# Swapping side chains on a minibinder for a Tissierellia replication protein

The target was a replication protein from Tissierellia.

Target sequence: MILLNSQPLVLNKELAVILGLNEALILQQVHYWIEINKGKGRNFHEGRYWTYNTIDEWQKEFPFWSNSTIKRAFKRLREMNLIWVDNFNVYQMDRTLWYTIDYEELDKLISHLGNPIGPLVQIGRSIGSNMNQRRRRI

Starting minibinder: SDEERVREERAVARRIARELLARYDKNGNGRLDRDEALAFLEGFFAAMNEEYPDRSFSYDEDSSPEEVEEFAREVIDSQ

In silico complex, binder last:
Amino acid sequence: MILLNSQPLVLNKELAVILGLNEALILQQVHYWIEINKGKGRNFHEGRYWTYNTIDEWQKEFPFWSNSTIKRAFKRLREMNLIWVDNFNVYQMDRTLWYTIDYEELDKLISHLGNPIGPLVQIGRSIGSNMNQRRRRI
Amino acid sequence: SDEERVREERAVARRIARELLARYDKNGNGRLDRDEALAFLEGFFAAMNEEYPDRSFSYDEDSSPEEVEEFAREVIDSQ
């Protein structure tokens, strides 16, 4: 038996039902790092706090998944406008991606599910139209 | 703070660039030909990626030779 000396992953069960297991784990872990950076006053750009990482380093946090599984989950979260991706690196050839969470969009999603709501099609179709243009750099 | 992080990153980048330049710049004048600039940048990317495993330094695959040389000069001049 191994007692963990490192921080375990956190799963929000309600988010897993709404988003899927992989997406909920990733969203929660991105949130964890954003809160760390916010507490340290780091990585503030465009009115919010970000975390940067490579897919290989993300895989070290989710060692039970492939790089492709991680990329697909980030892609889905981005298509839902729950995660934004950008580049705030010092050097132009630094290709490291920066991640943040649209907490307003997340709150809207949760509020729709906490009330009697219309079809979920609205959430899936409208995500990313105008917001993608202003925030997408990939 | 972000200012401290950027300062540390620049200090590491300057050290790496200086070490690589010493290898390729036999005249000590900071000028590299195209092949030397490419080798310099490949070494710089490898060293930066090793120092910062959560960063990804690489070419844009569409970069022209002129863009590559310009970036090498930018790295060297940021000393």

Every structure and every effect on binding described here was predicted by computer, not measured.

## The binder's loop and its neighbors

The first design carried F57R and was far less likely to bind than the start, by the model. Phe57, in the loop between the binder's second and third helices, had rested against the target's Tyr91 and Asp94. With arginine there, the model could not place the binder with confidence. A positive charge near an aspartate might look attractive, but this spot probably needed the flat, nonpolar ring. The start remained the reference, the design to beat.

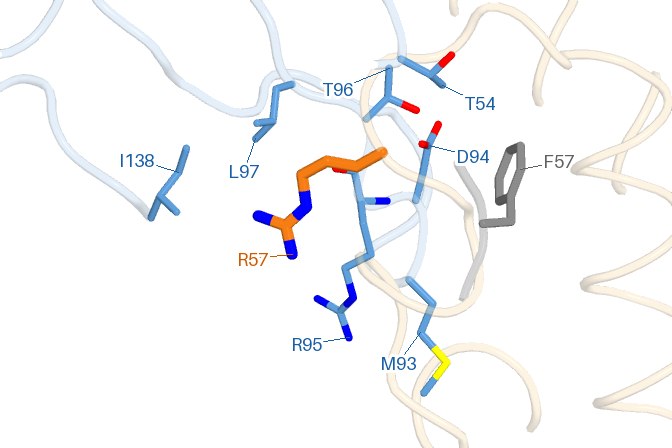
F57R laid onto the earlier pose, with the old side chain in gray, the new one in orange and target residues, including Met93, Asp94 and Arg95, in blue. These views use one predicted model apiece and draw its polar contacts as dashes; the description keeps to bonds found in a majority of the models.

A13K+D54N+S63D made binding more likely in the model. On helix 1, Lys13 kept alanine's contact with the target's Tyr91. In the loop, Asn54 stayed against the target's Tyr52 and now hydrogen-bonded to its Asn53. Asp63 leaned on the target's Met93, which serine had only grazed, and formed a salt bridge with its Arg95. The new polar pairings plausibly helped, though no swap could be credited alone. All three entered the reference.

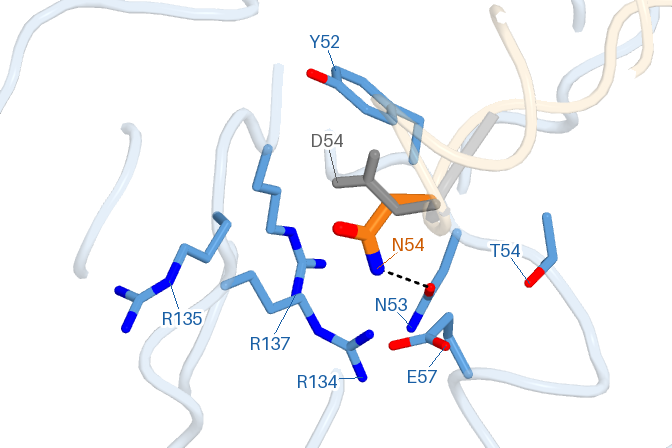
D54N beside the target's Tyr52, Asn53, Thr54 and Glu57.

With D60E+E67L, the modelled likelihood of binding was about unchanged. In the loop, Asp60's salt bridge to the target's Arg95 became a simple contact from the longer glutamate. On helix 3, Leu67 settled against the target's Met93, which Glu67 had scarcely reached. A nonpolar gain may have offset an electrostatic loss. Neither swap was kept.

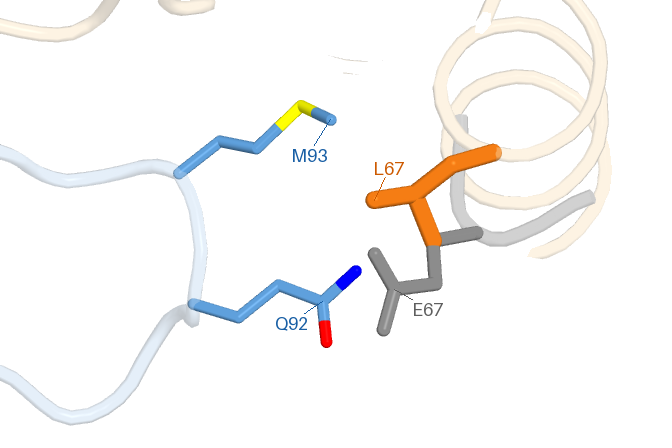
E67L near the target's Gln92 and Met93.

## The helices facing the target's Tyr91, Gln92 and Met93

The model judged E9F more likely to bind. Glu9, on helix 1, had only brushed the target's Tyr91, whereas phenylalanine lay against both Tyr91 and Gln92. A nonpolar ring probably covered the tyrosine better than a carboxylate could. The binder also shifted: its Arg5 met Tyr91, and its Lys13 reached the target's Met93 and hydrogen-bonded to Gln92, while its Pro53 left the target's Thr54 and Glu57. This design became the reference.

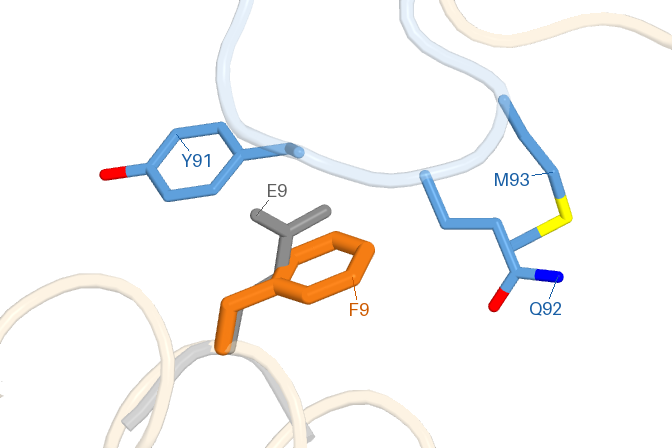
E9F with the target's Tyr91, Gln92 and Met93, the old binder laid onto the new pose.

Next came F9V+F44I, which was predicted to be far less likely to bind. Phe9 had covered the target's Tyr91 and Gln92, and the binder's Phe44, on helix 2, had touched the target's Met93. No reliable complex emerged after the swaps. The smaller, branched side chains may have lacked the reach of the rings, but their effects could not be separated. Both were dropped.

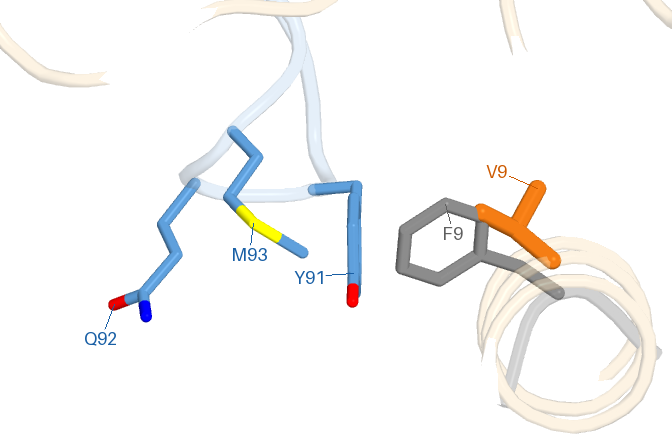
F9V beside the target's Tyr91, Gln92 and Met93.

F45A alone lowered the computed likelihood of binding and was set aside. Phe45, on helix 2, had pressed against the target's Met93, which alanine could hardly reach. The binder moved, and the target's Gln92 lost its contacts with the binder's Phe9 and Lys13. Aromatic rings pair well with methionine, and this one seemed to help hold this particular pose.

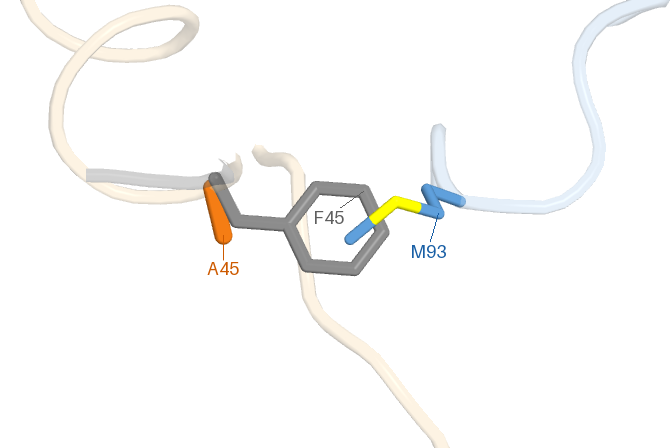
F45A and the target's Met93, with the old binder superimposed on the new pose.

K13A also left the binder less likely to bind, by the model. Lysine had offered a hydrogen bond to the target's Gln92 and a long carbon chain to its Met93. Alanine merely skimmed the target's Tyr91 and Met93, and the binder's Phe9 lost Gln92 as well. Lysine's reach appeared useful in this reference, so it stayed.

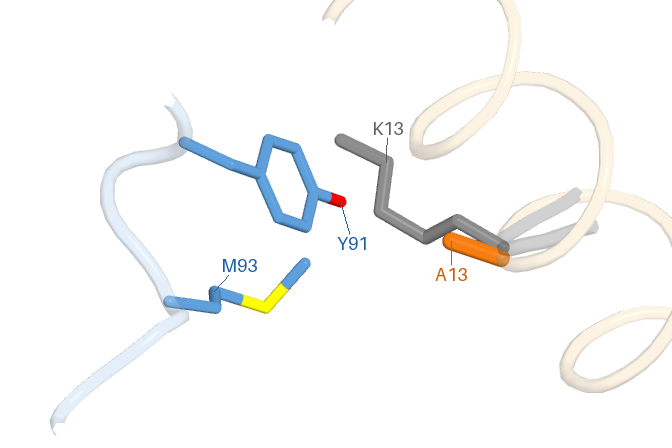
K13A near the target's Tyr91 and Met93, with the old binder laid onto the new pose.

## The loop along the target's Met93 to Arg95, and outlying positions

For E8A+F45A+S58E, the model found binding less likely, and the reference stood. Position 8, on helix 1, had no lasting target contact in either form. Ala45 again gave up most of the contact with the target's Met93, and the pose shifted. In the loop, Glu58 kept serine's backbone hydrogen bond to Met93, but only rested against the target's Arg95, where Ser58 had made another. F45A had already hurt alone, so this said little about the other swaps.

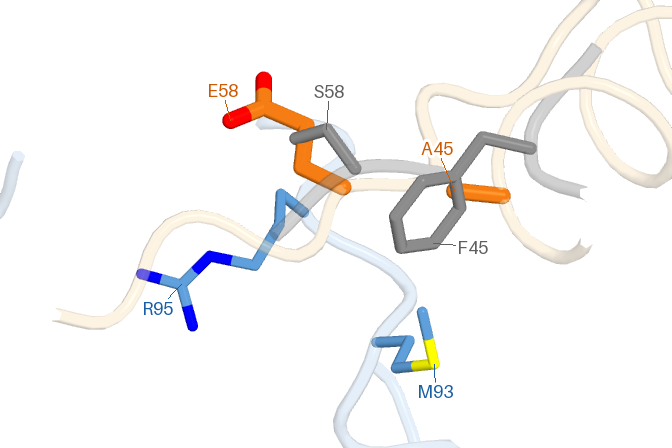
S58E and F45A with the target's Met93 and Arg95.

R55E+S58E+D60E, all in the loop, came out far less likely to bind in the prediction and was discarded. Arg55 had formed a salt bridge with the target's Asp94, hydrogen-bonded to its Tyr52 and Asn89, and touched its Tyr91. Ser58 had bonded to the target's Met93 and Arg95, while Asp60 by now only grazed Arg95. The model found no trustworthy placement for the variant. Reversing a charge beside Asp94 was a plausible cause, though it was not tested alone.

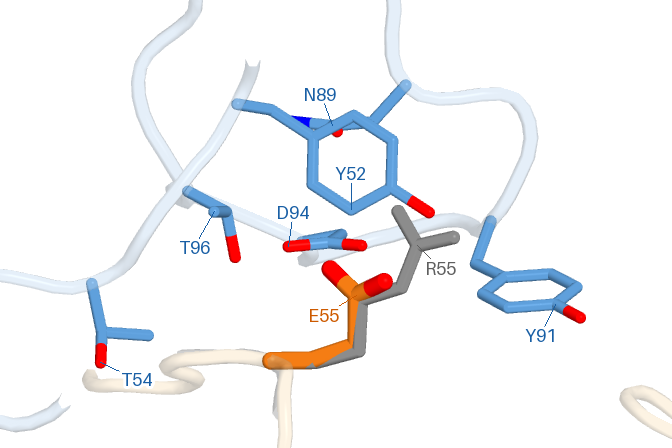
R55E laid onto the earlier pose, among the target's Tyr52, Asn89, Tyr91 and Asp94.

D33S left the predicted chance of binding much as it was. Position 33 lay in an earlier loop of the binder, where neither aspartate nor serine held a contact with the target, so the lost charge presumably mattered little. The swap was not retained.

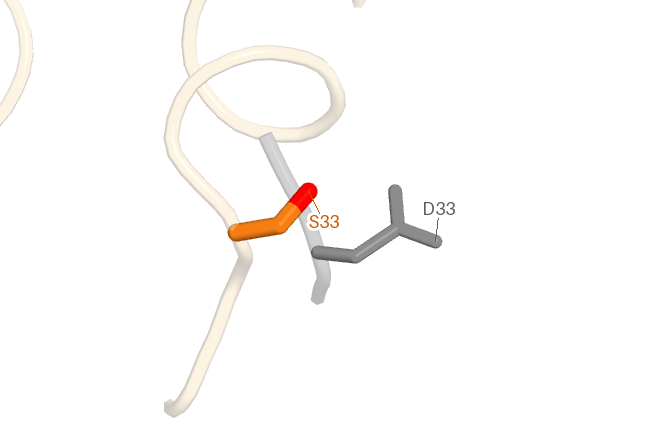
D33S, with no target residue near enough to draw.

The design with D35E+D63S was about as likely to bind as the reference, by the model, and did not replace it. Neither position 35 on helix 2 nor position 63 in the loop engaged the target consistently, before or after. Asp63's earlier salt bridge to the target's Arg95 was already absent from this reference, which may explain why serine did as well.

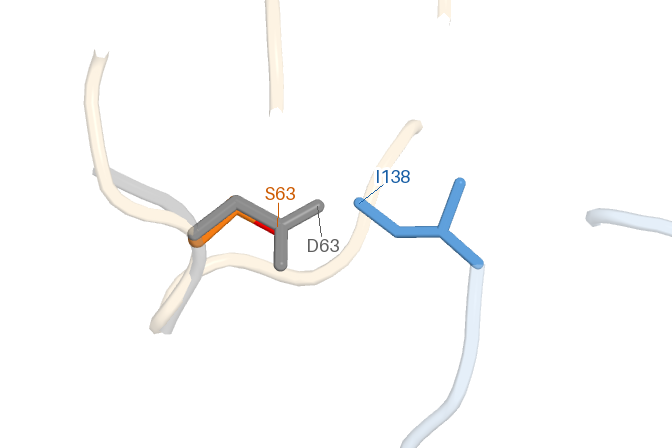
D63S and the target's Ile138, with the old binder laid onto the new pose.

## Helix 1 and loop position 58

V6E+S58E made binding far less likely according to the model. Val6, on helix 1, had sat against the target's Val90, but Glu6 formed a salt bridge with the target's Arg136 instead. Glu58 again traded a hydrogen bond to the target's Arg95 for a plain contact, and the binder's Phe9 and Lys13 lost the target's Gln92. New salt bridges, including one from the binder's Asp60 to Arg95, apparently did not compensate. The pair was rejected.

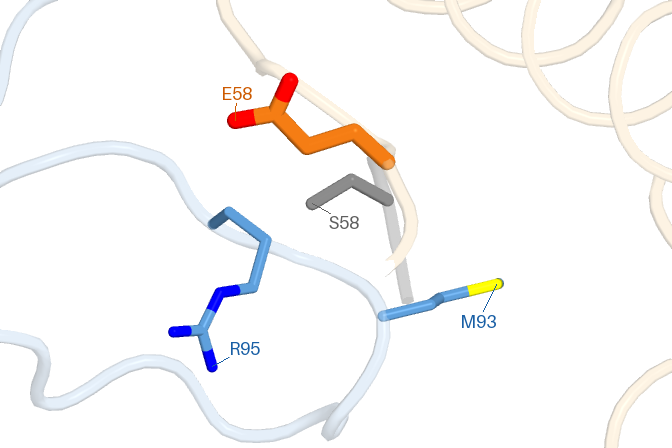
S58E by the target's Met93 and Arg95, with the old binder superimposed on the new pose.

Combining K13A+S58E sharply reduced the modelled likelihood of binding, leaving the reference in place. Lys13 had engaged the target's Gln92 and Met93, and Ser58 its Met93 and Arg95. The variant had no dependable pose. The drop exceeded that of K13A alone, suggesting that Glu58 added a cost in this setting.

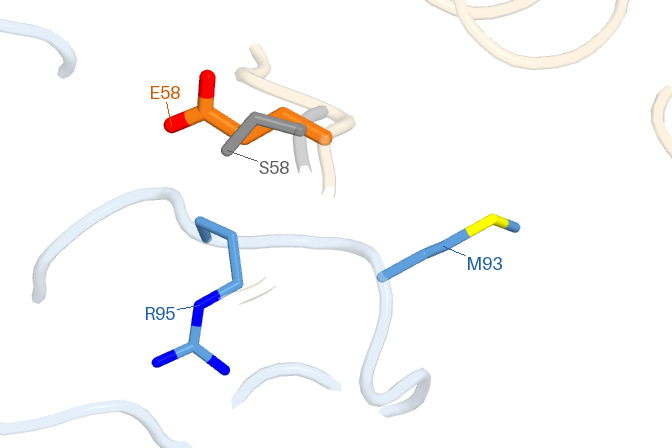
S58E next to the target's Met93 and Arg95.

With V6E+F9M, the binder was more likely to bind, by the model. This time Glu6 stayed against the target's Val90, while the flexible, nonpolar Met9 kept the target's Tyr91 and released its Gln92. The binder's Lys13 also lost its bond to Gln92, but its Asp2 now touched the target's Arg42 and hydrogen-bonded to the backbone of neighboring Asn43. Helix 1 may have been better seated overall, though neither swap was isolated. Both passed into the new reference.

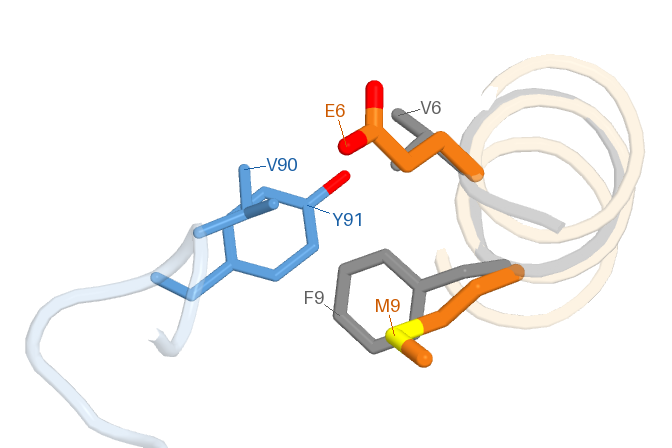
F9M and V6E with the target's Val90 and Tyr91, the old binder laid onto the new pose.

The model rated R31E+S58E less likely to bind, and neither swap was adopted. Loop position 31 had no stable target contact with either charge. Ser58 had hydrogen-bonded to the target's Arg95 through both backbone and side chain. Glu58 lost those bonds but stayed in contact, and kept the backbone bond to the target's Met93. The loss probably outweighed a new salt bridge from the binder's Asp60 to Arg95, although R31E could have contributed.

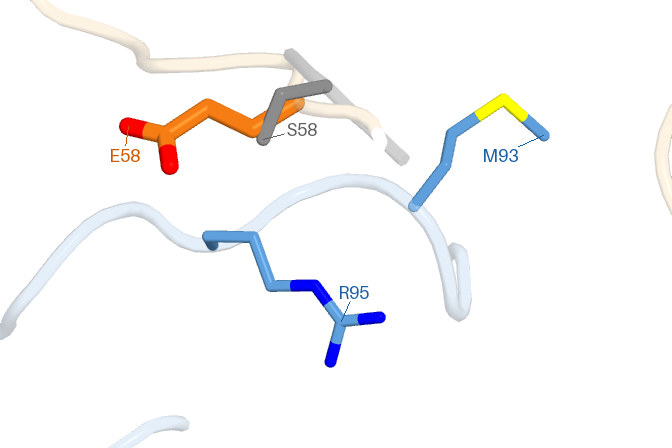
S58E alongside the target's Met93 and Arg95.

M9F+E69R+E74D was computed to be far less likely to bind and was dropped. Phe9 regained the target's Gln92 alongside Tyr91, and the binder's Lys13 bonded to Gln92 again, but its Asp2 let go of the target's Arg42 and Asn43. Positions 69 and 74, on helix 3, made no lasting target contact before or after. Methionine may have suited this version of helix 1 better, but the contacts did not explain so large a drop.

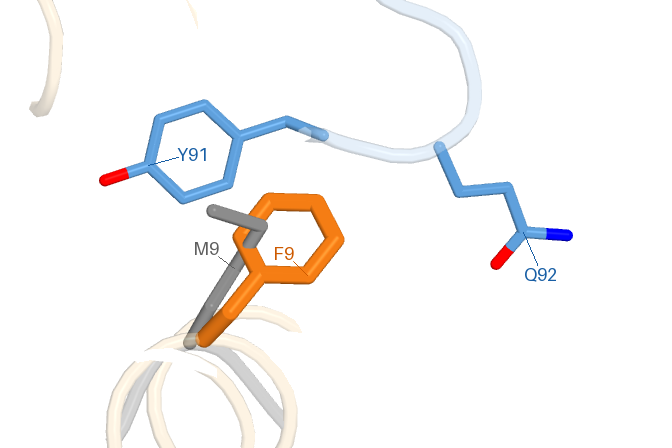
M9F with the target's Tyr91 and Gln92, the old binder laid onto the new pose.

K13A+F45A+S58E made little difference to the predicted likelihood of binding and was not carried forward. Ala13 kept the target's Tyr91 but lost its Met93, Ala45 hardly reached Met93, and Glu58 gave up the hydrogen bonds to the target's Arg95. Meanwhile the binder's Leu41 met Met93, its Asp2 bonded to the backbone of the target's Phe44, and its Arg55 bonded to the target's Asn89. These gains may have compensated. Both alanine swaps had hurt an earlier reference, so their cost seemed to depend on the surrounding sequence.

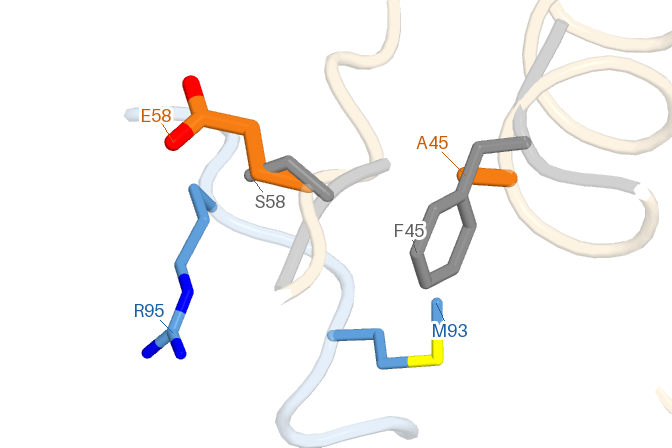
S58E and F45A beside the target's Met93 and Arg95.

## The whole interface

The best design was the reference established by V6E+F9M. It differed from the start by V6E+E9M+A13K+D54N+S63D and was far more likely to bind, by the model, with a confidently predicted interface.

Final sequence: SDEEREREMRAVKRRIARELLARYDKNGNGRLDRDEALAFLEGFFAAMNEEYPNRSFSYDEDDSPEEVEEFAREVIDSQ

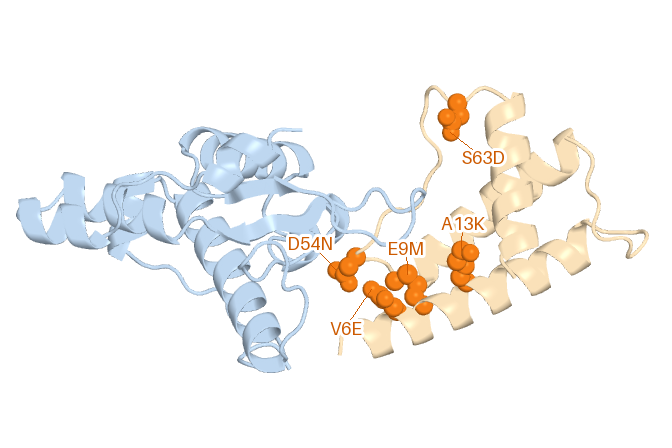
The final complex, with the target in pale blue, the binder in pale orange and side chains that differ from the start as orange spheres.

The predictions favored a binder that surrounded the target's Tyr91 and Met93 with nonpolar surface. That meant a large hydrophobic side chain at binder position 9, methionine in the best design, and phenylalanines at 44, 45, 57 and 71 around Met93. The binder's Lys13 and Phe45 each beat alanine in one setting but were dispensable in another. Its Glu6 lay on the target's Val90, and its Asp2 reached the target's Arg42 and Asn43.

In the binder's loop, the predictions favored a run of polar contacts: Asn54 bonded to the target's Asn53, positive Arg55 paired with the target's Asp94, and Ser56 and Ser58 joined backbone to backbone with the target's Arg95 and Met93.

They argued against arginine at binder position 57, shrinking 9 and 44 together, and glutamates across 55, 58 and 60. Serine looked safer than glutamate at 58, since no design carrying Glu58 improved on its reference. An added salt bridge was no guarantee of better predicted binding when existing hydrogen bonds and nonpolar contacts were lost along the way.